# Shaping a minibinder against a bacterial cyclophilin-like domain

The target is a bacterial cyclophilin-like domain-containing protein, and the sequence shown may be just one domain of it. The binder is a helical miniprotein of 93 residues. Every structure here is a prediction, and every statement about binding is inferred from those predictions, with nothing measured.

Target sequence: MIKDMQIDGTVLDVEWENNNTVKELKEELKQGEVTIQLSKYSDFEQVGELGKTYSSSDKRITAEAGDIMLYSGNKIVVFYGANTWEYTRIGKIKNLSKEEIKRLLSNSDVVLKIKME

Starting design: DDLEDAIERIVNAGRAGELDIDDLAELLREAQQDIGEILQAYRRGSRRARRIDRRRLRRERRRAVELLEIPGLPEMQADRIRNIISAYDEILQ

Computed backbone of the complex, before any changes:
């Protein structure tokens, strides 16, 4: 069970999707914590490399602030704005407002940590 | 027409060393929305897909390829451009 996701030390409560992508991520997390450097590339997302390719079921989705998506099978995207493209859902941040998410993600590149506990 | 012209303007700015990353990101957002709708219609086999202006799409694809030649292009934006080109390729095959 994925228990804890943090961005720069801020603990996120995430509603995880029930799909093959998340199942494979859980298997990876059994081997230890995953740390991912995210980067801003626009006014709506931070993106990081997962280091491997996950099973995906990409659909045309309008992502919104708080959404967490798989992009191109090998990238994780955390949204603080909106974009429409081919994504596979990973989860949704539940413990922050959209404004809080924007403050967390819109100023500088952040570090994402995911672990099971 | 409008997307091809917008891509050309960004390519020209990039060649002149004047690339604005925010302008590029917004261009790619627009391109993704436009070509994504066409790709979705194409994959569904809808009658609307038969009305796709393929000559326009070929010109747009050609301009998108030119974006990859911009010096100093961030890798994440290059990946987005490649995925857009792949959408054109799937439609135009």
């Amino acid at each position: 069970m994925i228990k804890d996701m943090q961005i720069d030390g801020t603990v996120l409560d995430v509603e995880w999707e029930n799909n093959n992508t998340v199942k494979e991520l859980k298997e990876e997390l059994k081997q230890g914590e995953v740390t991912i450097q995210l980067s801003k590339y626009s006014d709506f997302e931070q993106v990081g490399e997962l280091g491997k390719t996950y099973s995906s079921s990409d659909k045309r989705i309008t992502a919104e602030a708080g959404d967490i998506m798989l992009y191109s099978g090998n990238k994780i995207v955390v949204f603080y704005g909106a974009n429409t493209w081919e994504y596979t859902r990973i989860g949704k941040i539940k413990n922050l407002s959209k404004e809080e998410i924007k403050r967390l993600l819109s100023n500088s590149d952040v570090v994402l940590k995911i672990k099971m506990e | 027409d409008d997307l091809e012209d917008a891509i050309e303007r960004i390519v020209n700015a990039g060649r002149a060393g004047e690339l604005d990353i925010d302008d590029l990101a917004e261009l790619l957002r627009e391109a993704q929305q436009d070509i994504g709708e066409i790709l979705q219609a194409y994959r569904r086999g809808s009658r609307r897909a038969r009305r796709i202006d393929r000559r326009r799409l070929r010109r747009e694809r050609r301009r998108a390829v030119e974006l990859l030649e911009i010096p100093g292009l961030p890798e994440m934006q290059a990946d987005r451009i490649r995925n857009i080109i792949s959408a054109y390729d799937e439609i135009l095959q």

The starting design rests on a surface formed mostly by the target's strands. Along binder helix 2, Ala25 touches target Ser42, Arg29 lies against target Phe44, and Gln32 and Ile35 meet target Trp85. Gln32 also hydrogen-bonds to target Asn83, and binder Arg43 pairs with target Glu86.

On binder helix 4, Met76 sits among target Tyr41, Val47 and Lys75, and Gln77 leans on the same tyrosine. Binder Asp79 and Arg80 form salt bridges with target Lys75 and Glu45, respectively. The binder's own Asn83 hydrogen-bonds to target Tyr71 and Ser72.

Each round makes one change to the current lead, the best design so far, and is compared with it.

## The salt bridges to target Glu86 and Glu45

Round 1 tries Arg43→Phe, and predicted affinity falls. The binder's arginine forms a salt bridge with target Glu86, which an uncharged ring cannot do. The variant has no reliably modelled placement, so its contacts are unknown, but the lost charge pair is a plausible cause. The starting design remains the lead.

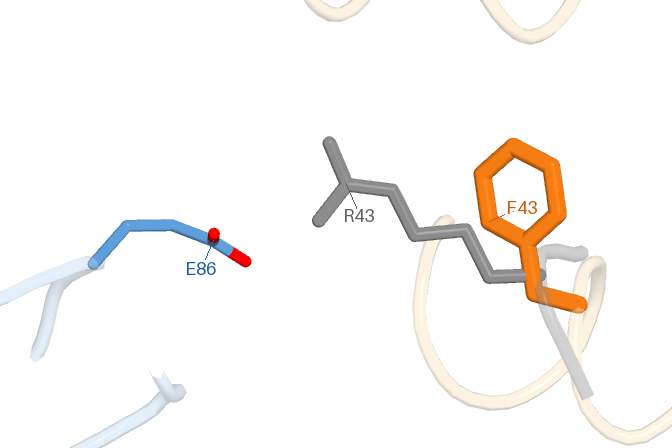
Arg43→Phe laid onto the earlier design's pose near target Glu86, with the old side chain gray, the new one orange and target residues blue. The close-ups each come from a single predicted structure, whose polar contacts are dashed; a bond that most other predictions lack is treated as absent in the text.

With Arg80→Thr in round 2, predicted affinity also falls. Binder Arg80 pairs with target Glu45 and lies along target Tyr71. Threonine is short and neutral, probably unable to fill either role, and the model cannot place this variant with confidence. Arginine stays.

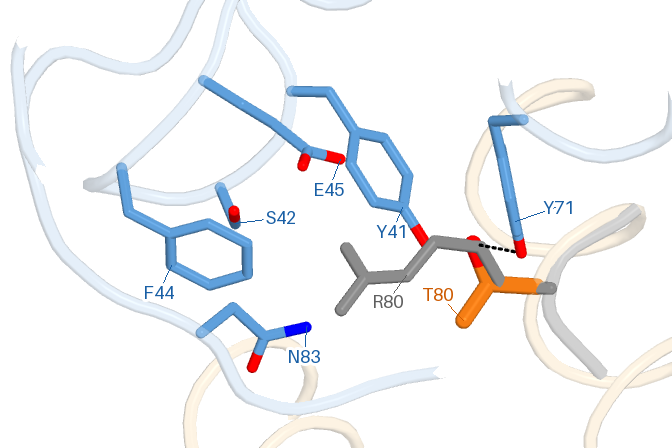
Arg80→Thr with target Tyr41, Ser42, Phe44, Glu45, Tyr71 and Asn83.

## Helix 4 beside target Tyr41

Round 3 makes Met76→Phe, and predicted affinity rises sharply. The phenylalanine keeps methionine's contacts with target Tyr41, Val47 and Lys75 and also reaches Tyr71. A broad, rigid ring probably fills this patch of tyrosines and aliphatic carbon better than a thin, flexible chain.

Nearby, binder Arg80 gains a hydrogen bond to target Ser42. Binder Asp79 no longer sits close to the like-charged target Glu49, though it also loses its nonpolar contact with Lys75. The Phe76 design becomes the current lead.

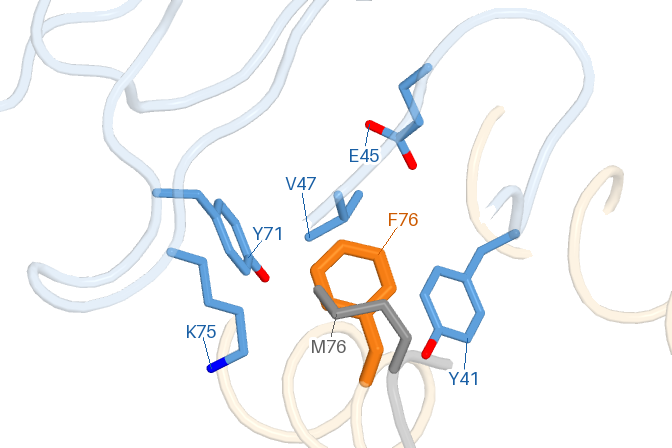
Met76→Phe with target Tyr41, Glu45, Val47, Tyr71 and Lys75.

Gln77→Asp follows in round 4, and predicted affinity falls steeply. The binder's glutamine hydrogen-bonds to the backbone of target Tyr41, while the aspartate bonds to that tyrosine and rests against it. Binder Ala25 and Arg80 both shift from target Ser42 to Tyr41, and Arg80 gives up its salt bridge with target Glu45. That lost pairing may contribute, although the contacts do not establish a cause. The lead keeps Gln77.

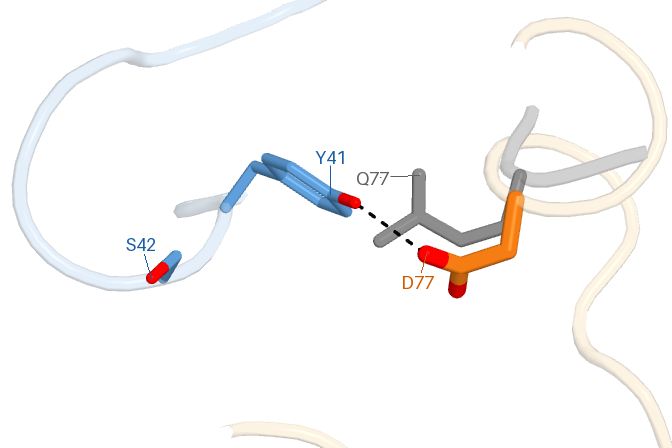
Gln77→Asp with target Tyr41 and Ser42.

## The edge near target Arg60

In round 5, Glu37→Asp leaves predicted affinity about level. The binder's glutamate only grazes target Arg60, whereas the aspartate forms a salt bridge with it. A charge pair at an interface edge competes with water, which may be why this one adds no clear benefit. The change is not carried forward.

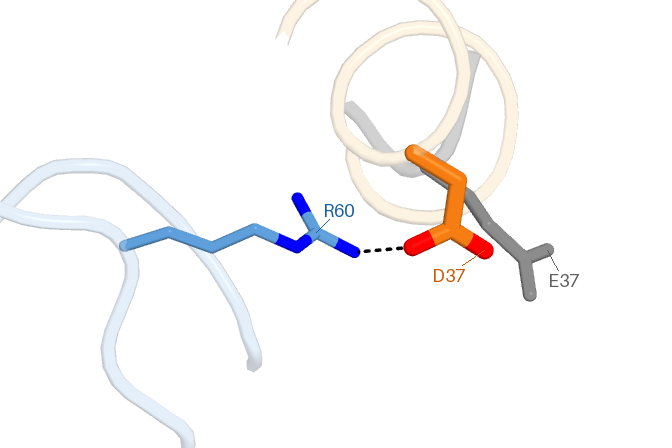
Glu37→Asp with target Arg60.

## Around target Tyr71 and Trp85

Round 6 tests Asn83→Trp on the binder, and predicted affinity falls a long way. The asparagine hydrogen-bonds to target Tyr71 in the current lead. Tryptophan replaces its compact amide with a large double ring, and no dependable arrangement of the complex emerges. Crowding, loss of the bond, or both could be responsible, and the change is dropped.

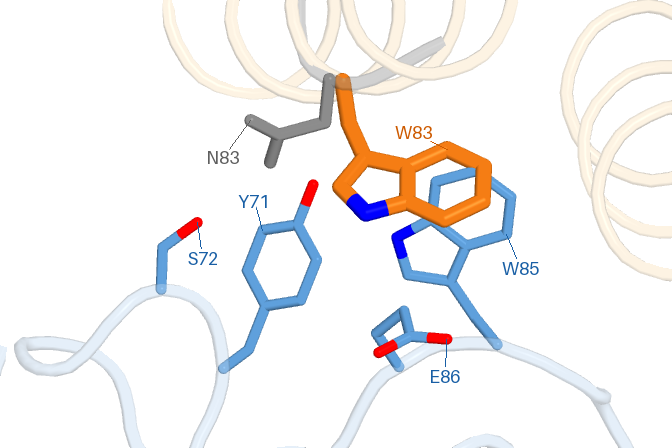
Binder Asn83→Trp laid onto the earlier design's pose, with target Tyr71, Ser72, Trp85 and Glu86.

At the same position, round 7's Asn83→Val brings another large fall in predicted affinity. Again the binder's placement is uncertain. Valine is close to asparagine in size, so bulk alone is an unlikely explanation for both results. Neither replacement offers the amide that bonds to target Tyr71, which suggests that this polar group matters. Binder Asn83 stays.

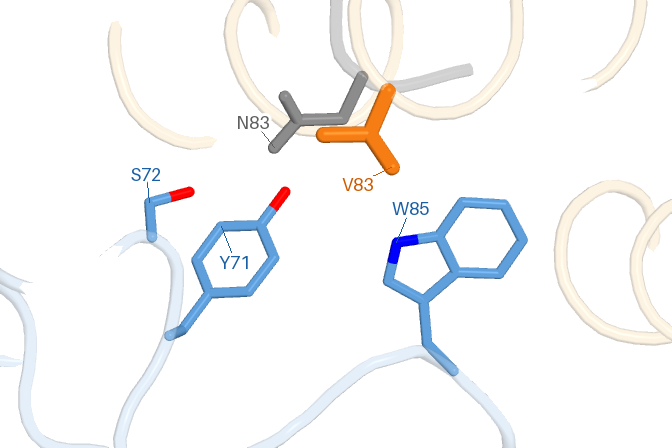
Binder Asn83→Val with target Tyr71, Ser72 and Trp85.

Round 8 introduces Ala87→Val, and predicted affinity falls heavily. The binder's alanine just brushes target Trp85, and valine presses against it. The added contact does not explain the loss. There may be little room here, and valine's branching near the backbone also suits a helix less well than alanine does. The lead retains alanine.

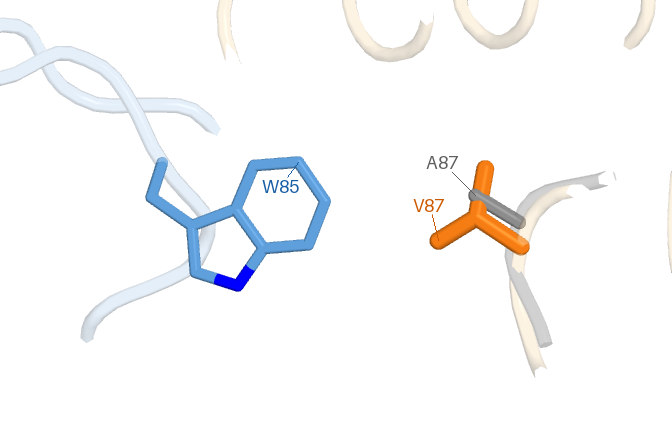
Ala87→Val with target Trp85.

For Gln32→Glu in round 9, predicted affinity rises. Both binder side chains hydrogen-bond to target Asn83 and lie against target Trp85, so the contacts alone do not account for the gain. Glutamate has nearly the same shape as glutamine, and its charged end may accept a stronger hydrogen bond. The current lead now carries Gln32→Glu/Met76→Phe.

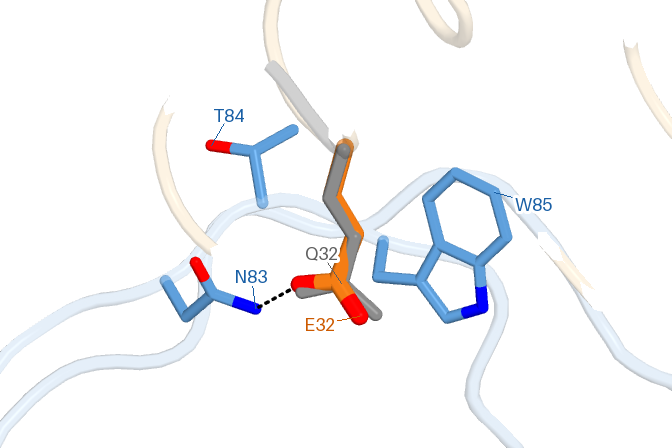
Gln32→Glu with target Asn83, Thr84 and Trp85.

## Between target Tyr41 and Asn83

Round 10 applies Arg80→Ile, and predicted affinity falls sharply. In this lead, binder Arg80 hydrogen-bonds to target Ser42. Isoleucine settles against target Tyr71 but cannot make that bond, and binder Gln77 loses its own bond to the backbone of target Tyr41. Nonpolar contact seems a poor substitute for arginine's long, polar reach, and the change is set aside.

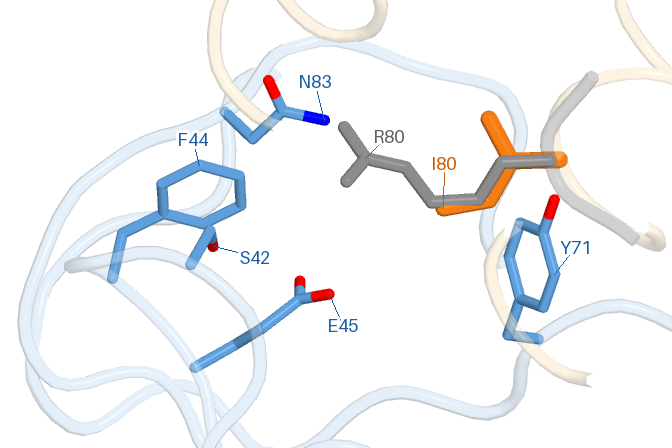
Arg80→Ile with target Ser42, Phe44, Glu45, Tyr71 and Asn83.

After Glu32→Phe in round 11, predicted affinity falls far below the lead's. A ring might seem a natural partner for target Trp85, but it cannot supply the glutamate's hydrogen bond to target Asn83 and needs more room. These explanations are tentative because the model finds no convincing fit for the variant. Binder Glu32 remains.

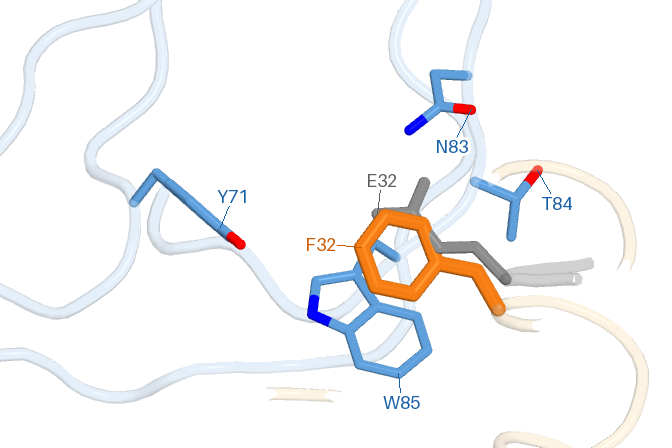
Glu32→Phe with target Tyr71, Asn83, Thr84 and Trp85.

Round 12 repeats Gln77→Asp, now alongside binder Glu32, and predicted affinity rises. As before, the aspartate hydrogen-bonds to target Tyr41 and rests against it, replacing glutamine's bond to the backbone. Binder Ala25 and Arg80 again move from target Ser42 to Tyr41, while binder Pro74 loses touch with that tyrosine.

This time the move does not cost a salt bridge to target Glu45. Still, the local contacts resemble those of round 4 and do not clearly explain the reversal. The two parent designs differ only at binder position 32, so the value of Asp77 appears to depend on its background. The current lead becomes Gln32→Glu/Met76→Phe/Gln77→Asp.

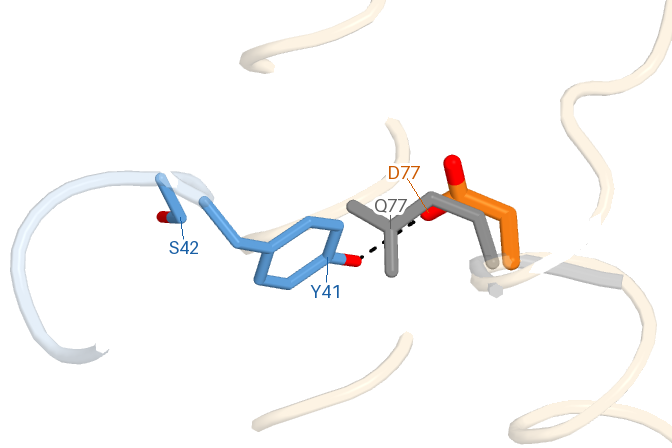
Gln77→Asp with target Tyr41 and Ser42.

Round 13 substitutes Arg80→Asn, and predicted affinity falls steeply. The binder's arginine now lies against target Tyr41 and hydrogen-bonds to it. Asparagine keeps a bond to Tyr41 and adds one to Tyr71, but rests on Tyr71 instead. Binder Asp79 gains contact with target Lys75, while binder Arg29 loses its salt bridge to target Asp43 and binder Phe76 loses contact with target Glu45.

Threonine, isoleucine and asparagine are all shorter than arginine and uncharged. Length, positive charge or both therefore seem to matter at this position, and Arg80 is retained.

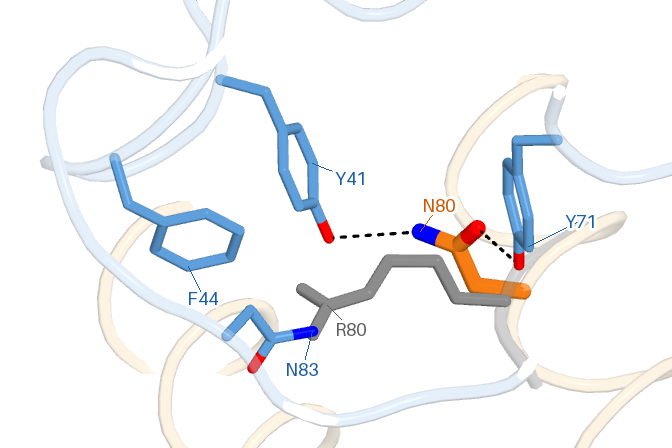
Arg80→Asn with target Tyr41, Phe44, Tyr71 and Asn83.

## The rim near target Asp43 and Lys75

Glu26→Asp in round 14 makes little difference to predicted affinity. Neither binder residue holds a consistent contact with the target, and the charge is the same, so there is probably little to gain or lose. The lead is unchanged.

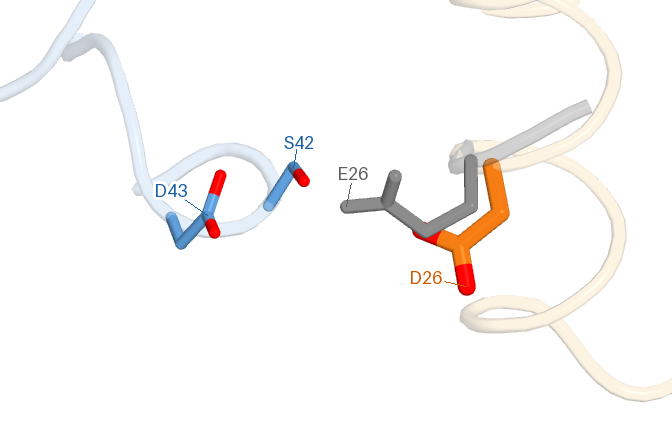
Glu26→Asp with target Ser42 and Asp43.

With round 15's Asp79→Ser, predicted affinity holds roughly steady. The binder's aspartate pairs with target Lys75 but, in this lead, also sits near the negatively charged target Glu49. Serine hydrogen-bonds to the lysine and carries no charge. The weaker attraction and the relief from repulsion may roughly cancel. Asp79 stays.

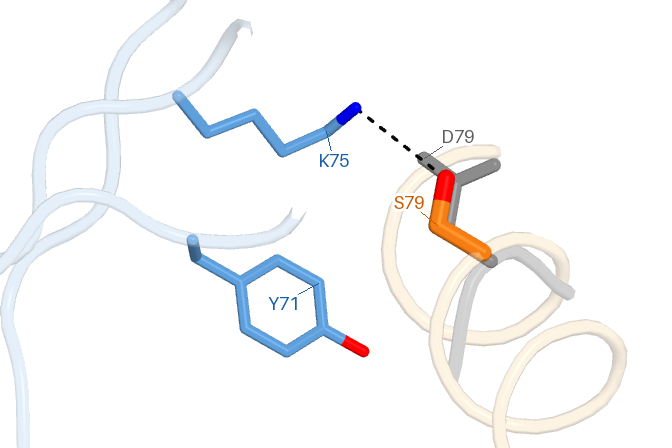
Asp79→Ser with target Tyr71 and Lys75.

## Along target Thr84, Trp85 and Glu86

Round 16 makes Ala87→His, and predicted affinity falls. Where the binder's alanine only skims target Trp85, histidine lies against it and hydrogen-bonds to target Glu86. Meanwhile, binder Gln40 loses contact with target Arg60. As with valine, more contact at this position brings no gain, which suggests that larger side chains disturb the fit. Alanine is kept.

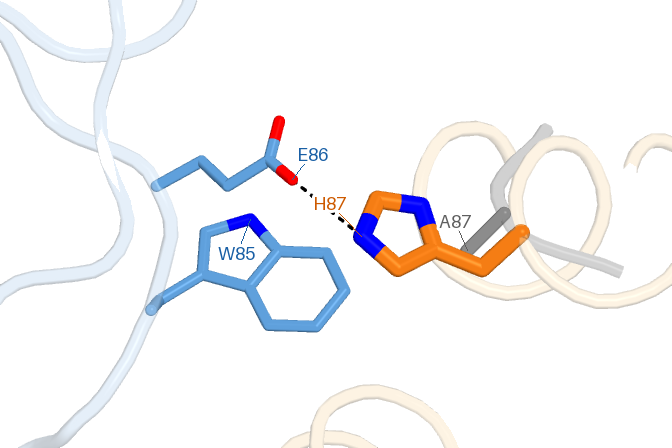
Ala87→His with target Trp85 and Glu86.

Under Glu32→Trp in round 17, predicted affinity falls markedly. The tryptophan touches target Trp85 and Glu86, and there is a backbone hydrogen bond with target Arg60, but the glutamate's bond to target Asn83 is gone. Binder Ile35 comes away from target Trp85, binder Arg29 from target Asp43, and binder Phe76 from target Glu45.

Binder Asp79 and Arg80 gain contact with target Tyr71, and Arg80 pairs with target Glu45, yet these gains evidently do not compensate. Together with the phenylalanine result, this suggests that the site suits a slim hydrogen-bond acceptor better than a large ring. The lead keeps Glu32.

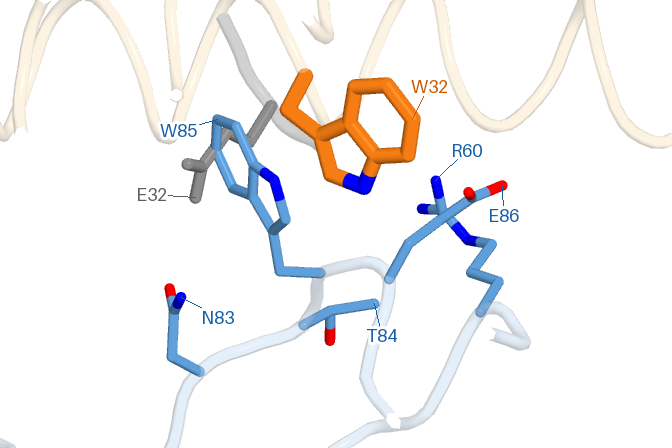
Glu32→Trp with target Arg60, Asn83, Thr84, Trp85 and Glu86.

Round 18 tries Gln33→Asn, and predicted affinity is essentially unchanged. The binder's glutamine makes only glancing contact with target Arg60 and Thr84. With asparagine, a backbone hydrogen bond to Arg60 appears, but as in round 5, a new bond to this arginine brings no clear benefit. The change is not adopted.

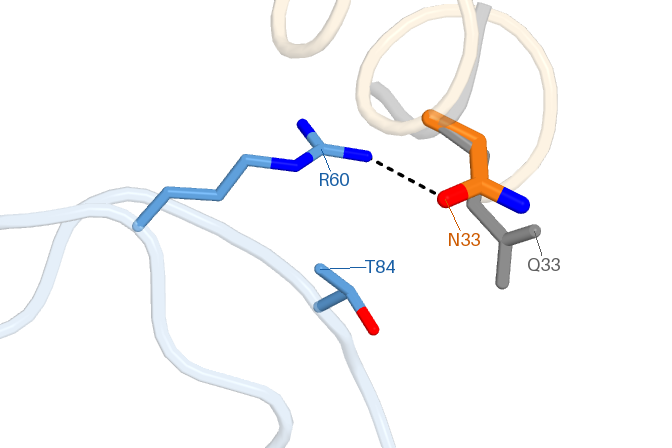
Gln33→Asn with target Arg60 and Thr84.

## The assembled interface

The best design overall is the round 12 lead, Gln32→Glu/Met76→Phe/Gln77→Asp. Its predicted affinity is far above that of the starting design, and its interface is modelled with confidence.

Final design: DDLEDAIERIVNAGRAGELDIDDLAELLREAEQDIGEILQAYRRGSRRARRIDRRRLRRERRRAVELLEIPGLPEFDADRIRNIISAYDEILQ

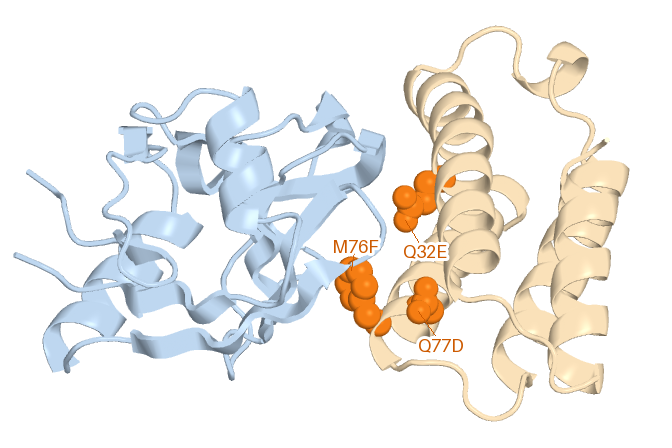
The whole final complex, with the target pale blue, the binder pale orange and the side chains that differ from the start as orange spheres.

## What this target wants from a binder

On helix 4, the predictions favor an aromatic ring at binder position 76, where phenylalanine contacts target Tyr41, Glu45, Val47, Tyr71 and Lys75. They also favor a long, positive arginine at binder position 80, lying along target Tyr41, and a small amide at binder position 83, bonding to target Tyr71 and Ser72. Aspartate at binder position 77 joins the cluster around Tyr41, but is favored only in the background that includes Glu32.

On helix 2, the predictions favor glutamate at binder position 32, bonding to target Asn83 while resting on Trp85, and arginine at binder position 43, paired with target Glu86. Binder Ile35 and Ile84 add nonpolar contact with Trp85, and binder Arg29 spans target Asp43, Phe44 and Ala82, although these positions were not varied. Binder positions 26, 33, 37 and 79 tolerate the modest changes tried.

The changes to avoid, according to the predictions, are aromatic rings at binder positions 32 and 43, shorter neutral residues at 80, hydrophobic replacements at 83, and enlarging the alanine at 87. Extra contacts alone are a poor guide on this surface: the predictions favor filling the patch between target Tyr41 and Tyr71 while preserving the polar pairings around it.